User: The target is a Pedobacter protein containing a 4'-phosphopantetheinyl transferase domain.

Target sequence: MLGNDIVDLDLAKIQSNWRRKNYLDKIFTTEEQLLISSAKRPDEMVWLLWSMKESAYKIYNRKTGIRNFAPKSLNCTIYPNNDQIKGTVSIDNDTYFTKSDIQLQYIHTIAAPIYGKLEKIKVTIYQSPNHPGDYRSTKPGCVSHHGQYLALVY

Starting minibinder, 78 residues: RRDEFTPEEFDYWSEELAGAAREVERSGSRAAIRRLERLAREFLRRLEGDSSGEFGLFRAFVQLDIAEDIIREAMARQ

Predicted complex (target, then binder):
Amino acid sequence: MLGNDIVDLDLAKIQSNWRRKNYLDKIFTTEEQLLISSAKRPDEMVWLLWSMKESAYKIYNRKTGIRNFAPKSLNCTIYPNNDQIKGTVSIDNDTYFTKSDIQLQYIHTIAAPIYGKLEKIKVTIYQSPNHPGDYRSTKPGCVSHHGQYLALVY
Amino acid sequence: RRDEFTPEEFDYWSEELAGAAREVERSGSRAAIRRLERLAREFLRRLEGDSSGEFGLFRAFVQLDIAEDIIREAMARQ
């Protein structure tokens, strides 16, 4: 099972006021809020953590069939480096491993239940309107769409 | 799979919900509140019909939960 999430950063700024009172408290743990407030680019950290939770939730939801929404139960840990951000998302007794690609205009995160599988995941990102109309027929393990981006993982 | 969202459909609902929420925050009018409630209910119904598993339920549920807070806050000011 694979998870992914892509965030169009320009669209996210328009769609979401994450500085709204109680927004962070609904979604992020105290530790995650500290990561956001201490980051050089707090907006970027918000969407990075968001994409980690979303990617992991897609795997968790497919595994359990449960649609209960509890974003603070998805606990993120980040191990930043120069090129790609690696981390984990823990929920209940499950741990998902993540790898994130931070670009100027988007953040794309992939997740897997096994660390070794992250390195084998093939990523294809299309920018609208340049994607195949029948992209689902290629049977991707996960798909994410936001704004002008469509991301497939295999 | 007639019930699956297209990317364009999901963006439509997401943008309409966000726009309606901003209007409630700006005006606080009863008409704006009723519109946001209707859009939130419709978006939730559409999400329940989606069998694809491709779209982020996390994003949708956050938008709906924030919309509920915005409605509650605006109604408290009535």

What is the site like?

Reply: The binder's third helix lies across a hydrophobic patch formed by target I27, W50, F69 and P71. Nearby are the target's acidic D5 and E54 and basic R20, K26 and R136. Every structure and binding outcome here is computed rather than measured. Each variant is built on and compared with the reference, the best design so far.

User: Does E to D at position 54, with F to L at position 58, cost any binding?

Reply: No, it gains predicted binding and becomes the reference. Binder D54 keeps the salt bridge to target R136 and adds one to R62. Binder L58 gives up target I27 and P71 but gains Y57 and a backbone hydrogen bond with E54. Either mutation could be responsible.

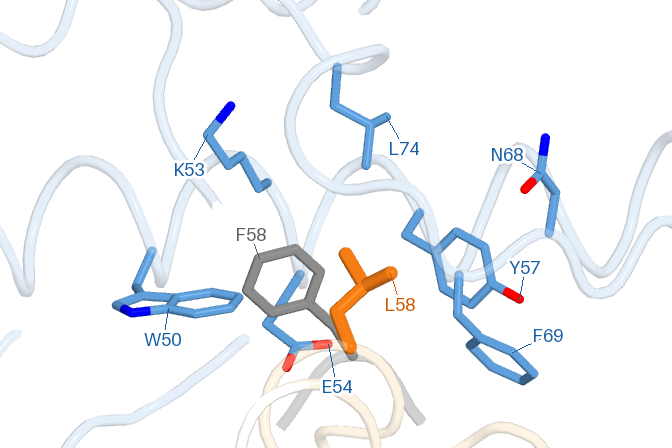
F to L at position 58, old side chain gray and new orange, with target residues including W50, Y57 and F69 in blue. Here and below, any dashes link polar atoms that lie close in one sampled model; the text follows the consensus of the predictions, so the two can differ.

User: How would you describe the impact of G to S at position 56 and D to S at position 65?

Reply: Negative, the predictions suggest. Binder S56 gains a hydrogen bond to target E54, but binder S65 offers target K26 only a hydrogen bond in place of a salt bridge. The lost charge pairing may be the cost.

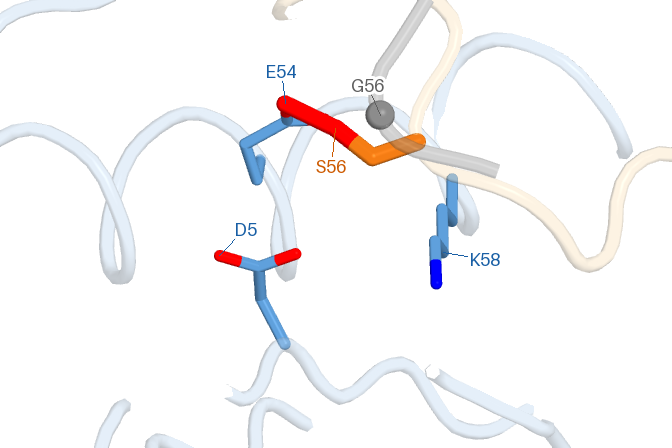
G to S at position 56, near target D5, E54 and K58.

User: Give me a call on R to H at position 1 and R to A at position 26: keep, cut, or indifferent?

Reply: Cut; predicted binding worsens. Neither position holds a stable target contact before or after. Binder V62 loses target P71, but the contacts offer no clear explanation.

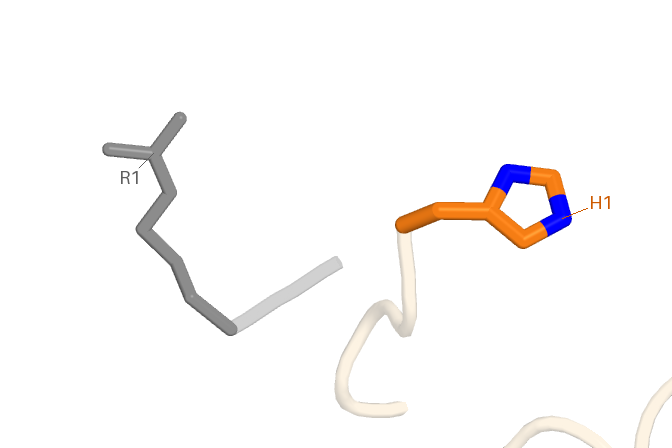
R to H at position 1, with the old binder overlaid on the new pose and no target residue nearby.

User: Can S to L at position 14, with D to G at position 54, out-bind the reference?

Reply: No, it is predicted to fall short. Position 14 only grazes target Q15 either way. Glycine keeps the backbone hydrogen bond to target K58 but loses the salt bridges to R62 and R136, the likelier cause.

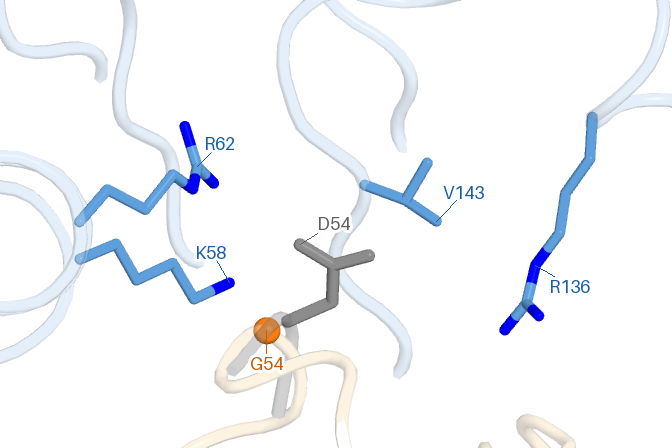
D to G at position 54, near target K58, R62 and R136.

User: Explain what E to M at position 48 and D to Y at position 54 do.

Reply: They impair modelled binding. Methionine makes fuller contact with target R67, and tyrosine rests against C142 and V143. That apparently fails to repay the aspartate's lost salt bridges and the contacts shed along the binder's first helix.

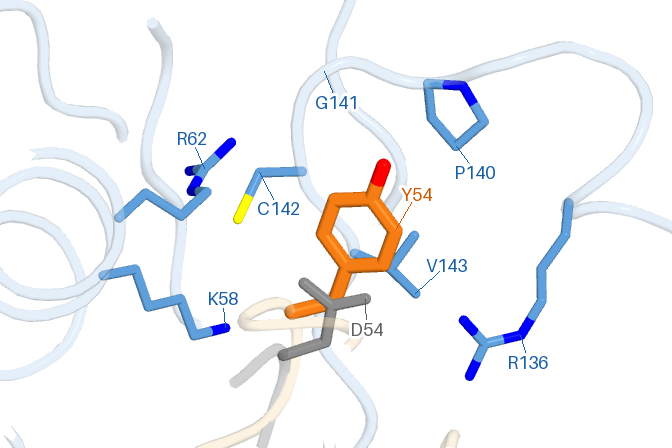
D to Y at position 54, near target R62, C142 and V143.

User: Say whether R to L at position 59, with I to V at position 70, hurts or helps.

Reply: It hurts predicted binding badly. Leucine still touches target W50 but cannot replace the arginine's salt bridges to D5 and E54, probably leaving those acids without a partner. The shorter valine hardly reaches target R20.

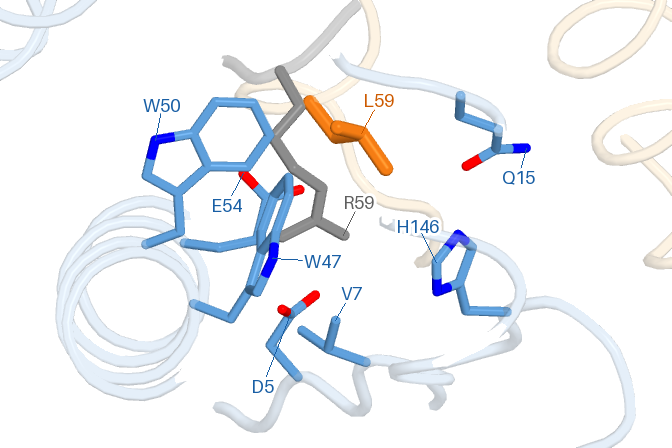
R to L at position 59, near target D5, W50 and E54.

User: Do E to Q at position 15 and F to H at position 55 cost us anything?

Reply: No, computed binding improves, making this the reference. Position 15 still touches target L11, and position 55 still skims target E54 and K58. The benefit may be indirect: binder E8 gains a hydrogen bond to target Y135, and binder D11 settles against target H145 and H146.

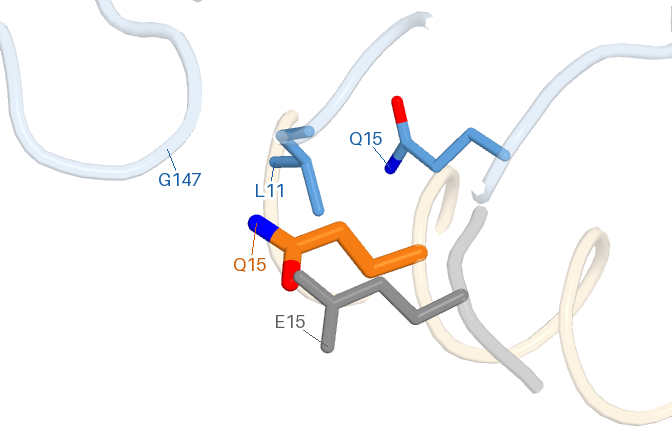
E to Q at position 15, near target L11, Q15 and G147.

User: What is the impact of R to Q at position 22 and V to I at position 62?

Reply: Negligible, by prediction, so the reference stays. Glutamine preserves the hydrogen bond to the backbone of target I14, while isoleucine, branched like valine, meets the same target I27, W50 and P71.

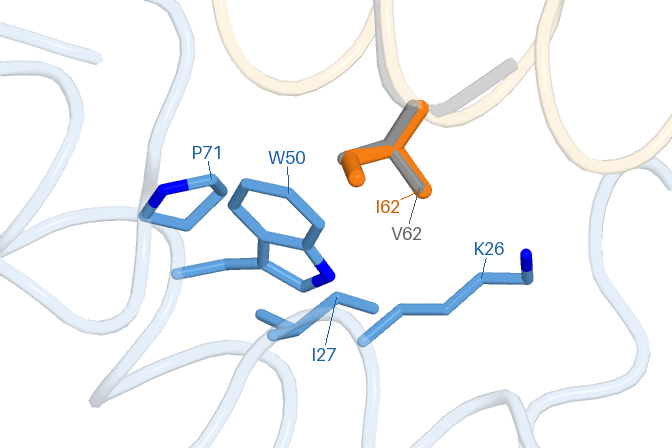
V to I at position 62, near target I27, W50 and P71.

User: Keep or cut E to L at position 8, L to R at position 57 and R to V at position 59?

Reply: Cut; predicted binding worsens sharply. Binder L8 trades a hydrogen bond to target Y135 for contact with H145, and binder R57 loses target Y57 and F69. Valine cannot bridge to target D5. This again suggests binder R59 matters, though it never changes alone.

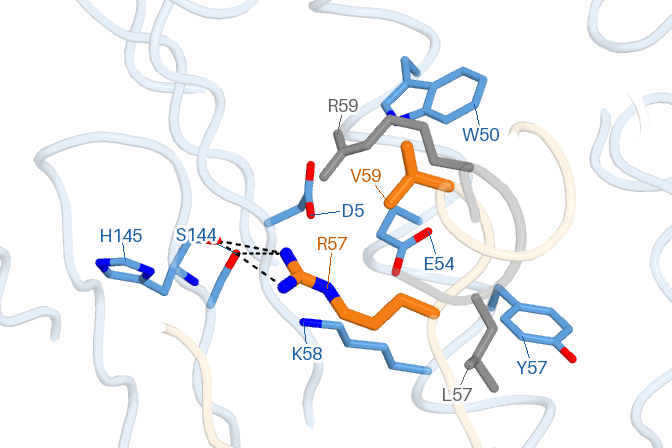
L to R at position 57 and R to V at position 59, near target D5, W50, E54 and Y57.

User: Can D to Y at position 11, E to W at position 25 and D to Y at position 54 beat the reference?

Reply: No, predicted binding falls far short. The original acids engage target H145, R20 and R62, respectively. With bulky aromatics replacing them, the binder cannot be placed reliably, so its new contacts are unknown.

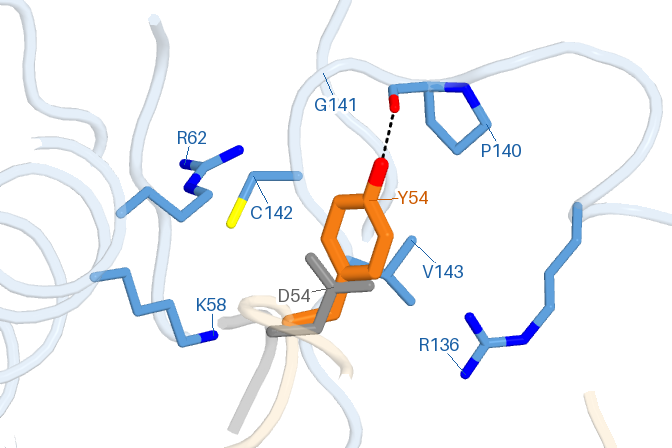
D to Y at position 54, with target K58, R62 and R136.

User: What do P to A at position 7 and L to F at position 47 do?

Reply: They weaken expected binding. Position 7 shifts from target V143 to H145, and position 47 loses its backbone hydrogen bond to target R67. Binder E8 and D11 also lose contacts, suggesting a less well seated first helix.

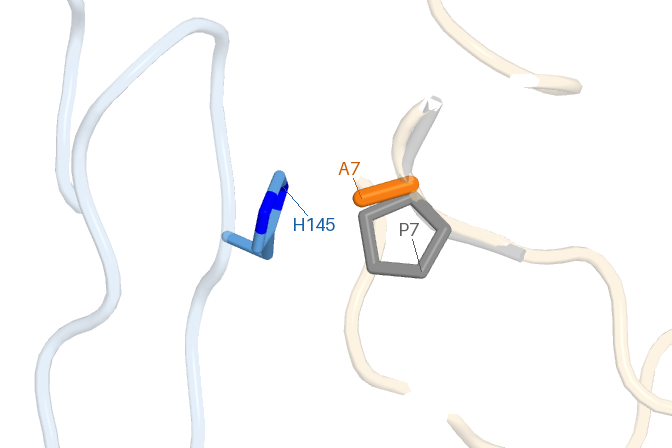
P to A at position 7, near target H145, with the old binder overlaid on the new pose.

User: Do T to S at position 6, E to R at position 25 and I to L at position 66 hurt or help?

Reply: They hurt greatly in the prediction. Position 25 exchanges a salt bridge with target R20 for a close approach of like charges, which probably repel. Binder L66 keeps target Y23 but loses K26, and binder S6 loses a marginal contact with target R136.

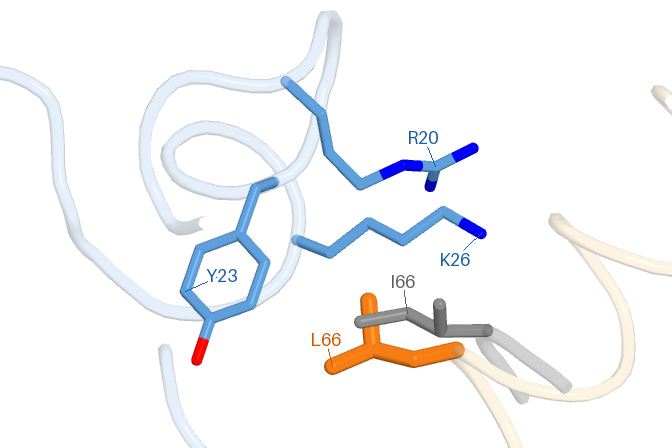
I to L at position 66, near target R20, Y23 and K26.

User: Is there a cost to D to R at position 54 and L to K at position 58?

Reply: Yes, modelled binding drops. Binder R54 loses the bridge to target R62 and approaches the similarly positive R136. Binder K58 hydrogen-bonds to the backbone of target F69 but brings a charge into largely hydrophobic surroundings. Both may be unfavorable.

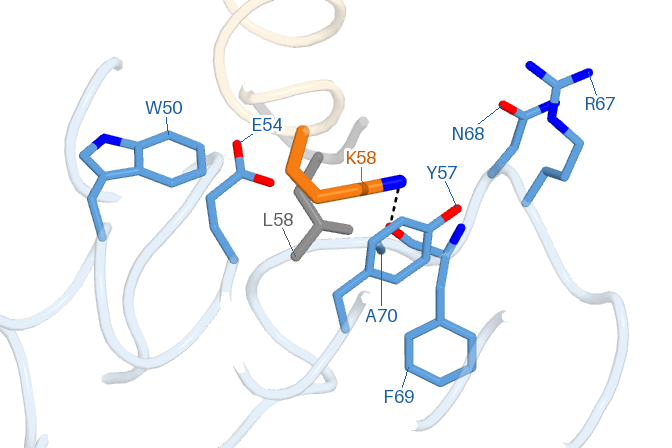
L to K at position 58, near target W50, Y57 and F69.

User: How would you describe the effect of R to H at position 22 and L to F at position 58?

Reply: Negative, as computed. Histidine loses the hydrogen bond to the backbone of target I14. Phenylalanine reaches target I27 and P71 but leaves Y57 and F69, while binder R59 loses its bridge to target D5. The larger ring may displace its neighbors.

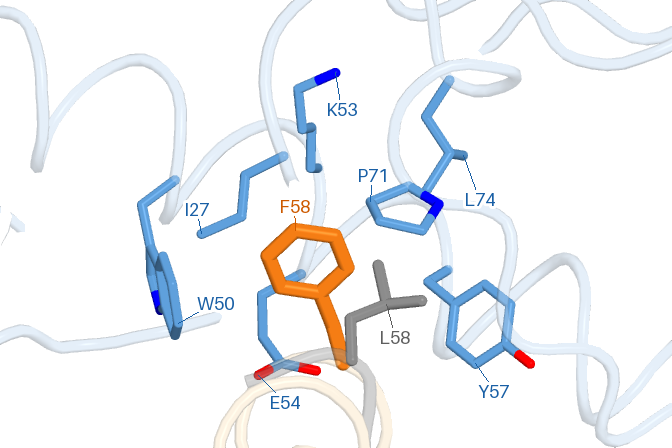
L to F at position 58, near target I27, W50 and P71.

User: What is your call on P to D at position 7, G to S at position 56 and L to F at position 57?

Reply: Keep; predicted binding improves, and this becomes the reference. Where proline touches target V143, aspartate forms a salt bridge with R136 and hydrogen bonds with Y135 and H145. Binder S56 adds a hydrogen bond to target D5, while binder F57 loses target Y57 and only brushes F69. The polar gains plausibly outweigh the lost packing, though that serine also appears in an earlier losing variant.

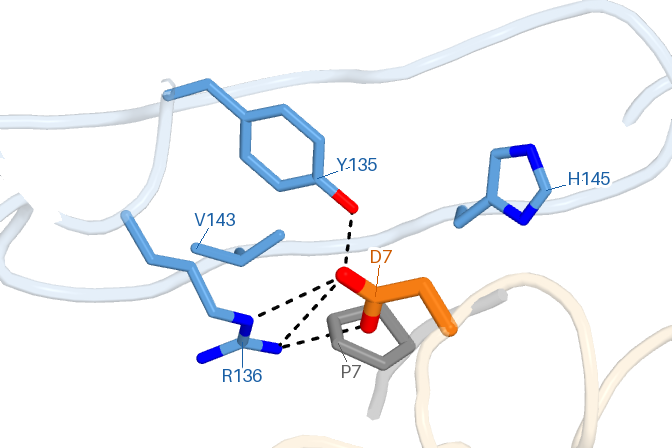
P to D at position 7, near target Y135, R136 and H145.

User: Can D to F at position 7, with V to L at position 62, out-bind this reference?

Reply: No, it is expected to fall short. Phenylalanine spreads over target Y135, V143 and L150 but forfeits the aspartate's salt bridge and hydrogen bonds. Leucine trades target P71 for Y23, K26 and F69. Broader packing seems a poor substitute for those polar contacts.

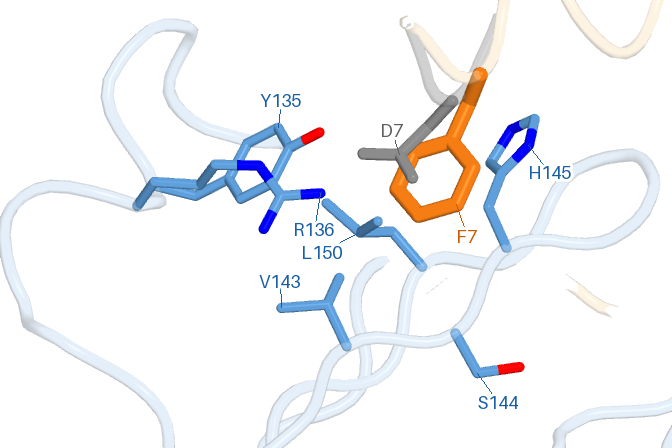
D to F at position 7, near target Y135, R136 and L150.

User: Explain what E to I at position 25, D to E at position 54 and D to F at position 69 do.

Reply: They severely impair predicted binding. No trustworthy arrangement of the complex emerges. Removing the acids that pair with target R20 and K26 is a plausible cause, though lengthening the partner of R62 and R136 may contribute.

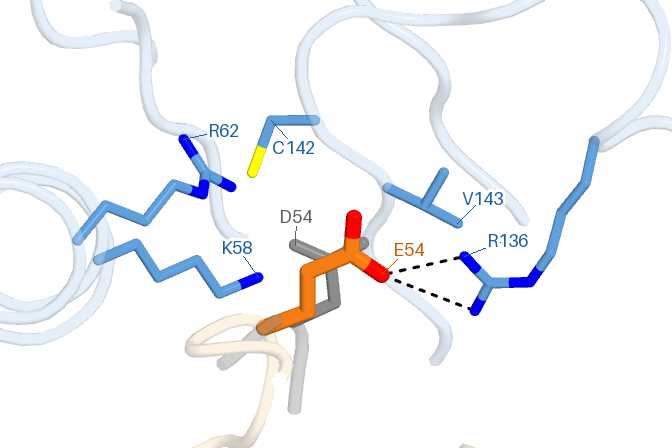
D to E at position 54, with target K58, R62 and R136.

User: Which design is best overall?

Reply: The one carrying binder D7, Q15, D54, H55, S56, F57 and L58. Its predicted binding is far better than the start's, and its interface is modelled confidently.

Final sequence: RRDEFTDEEFDYWSQELAGAAREVERSGSRAAIRRLERLAREFLRRLEGDSSGDHSFLRAFVQLDIAEDIIREAMARQ

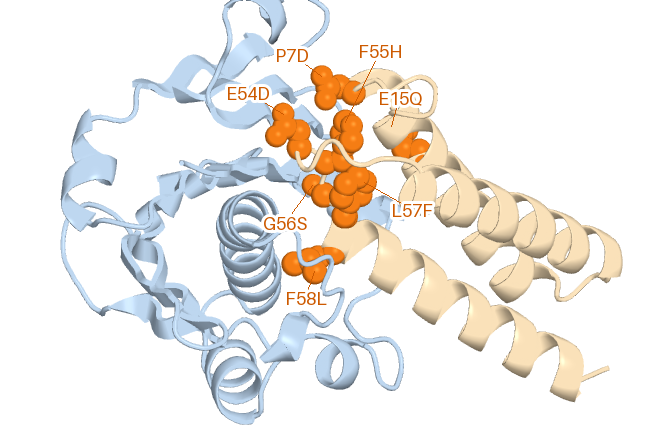
The final complex, target pale blue and binder pale orange, with side chains that differ from the start as orange spheres.

User: What does this target want from a binder?

Reply: The predictions favor a hydrophobic center surrounded by matched charges, although grouped mutations leave each residue's role an inference. Moderate aliphatic side chains suit the patch around target W50: leucine at binder position 58 and valine or isoleucine at 62, supported by binder F61 and I66. Binder R59 supplies a positive partner for target D5.

Around the edge, they favor acids: binder D7 and D54 for target R136 and R62, binder E25 and E73 for target R20, and binder D65 and D69 for target K26. Binder D11 sits against target H145 and H146.

They disfavor swapping those acids for neutral or positive residues, making position 59 hydrophobic, and putting lysine or phenylalanine at position 58.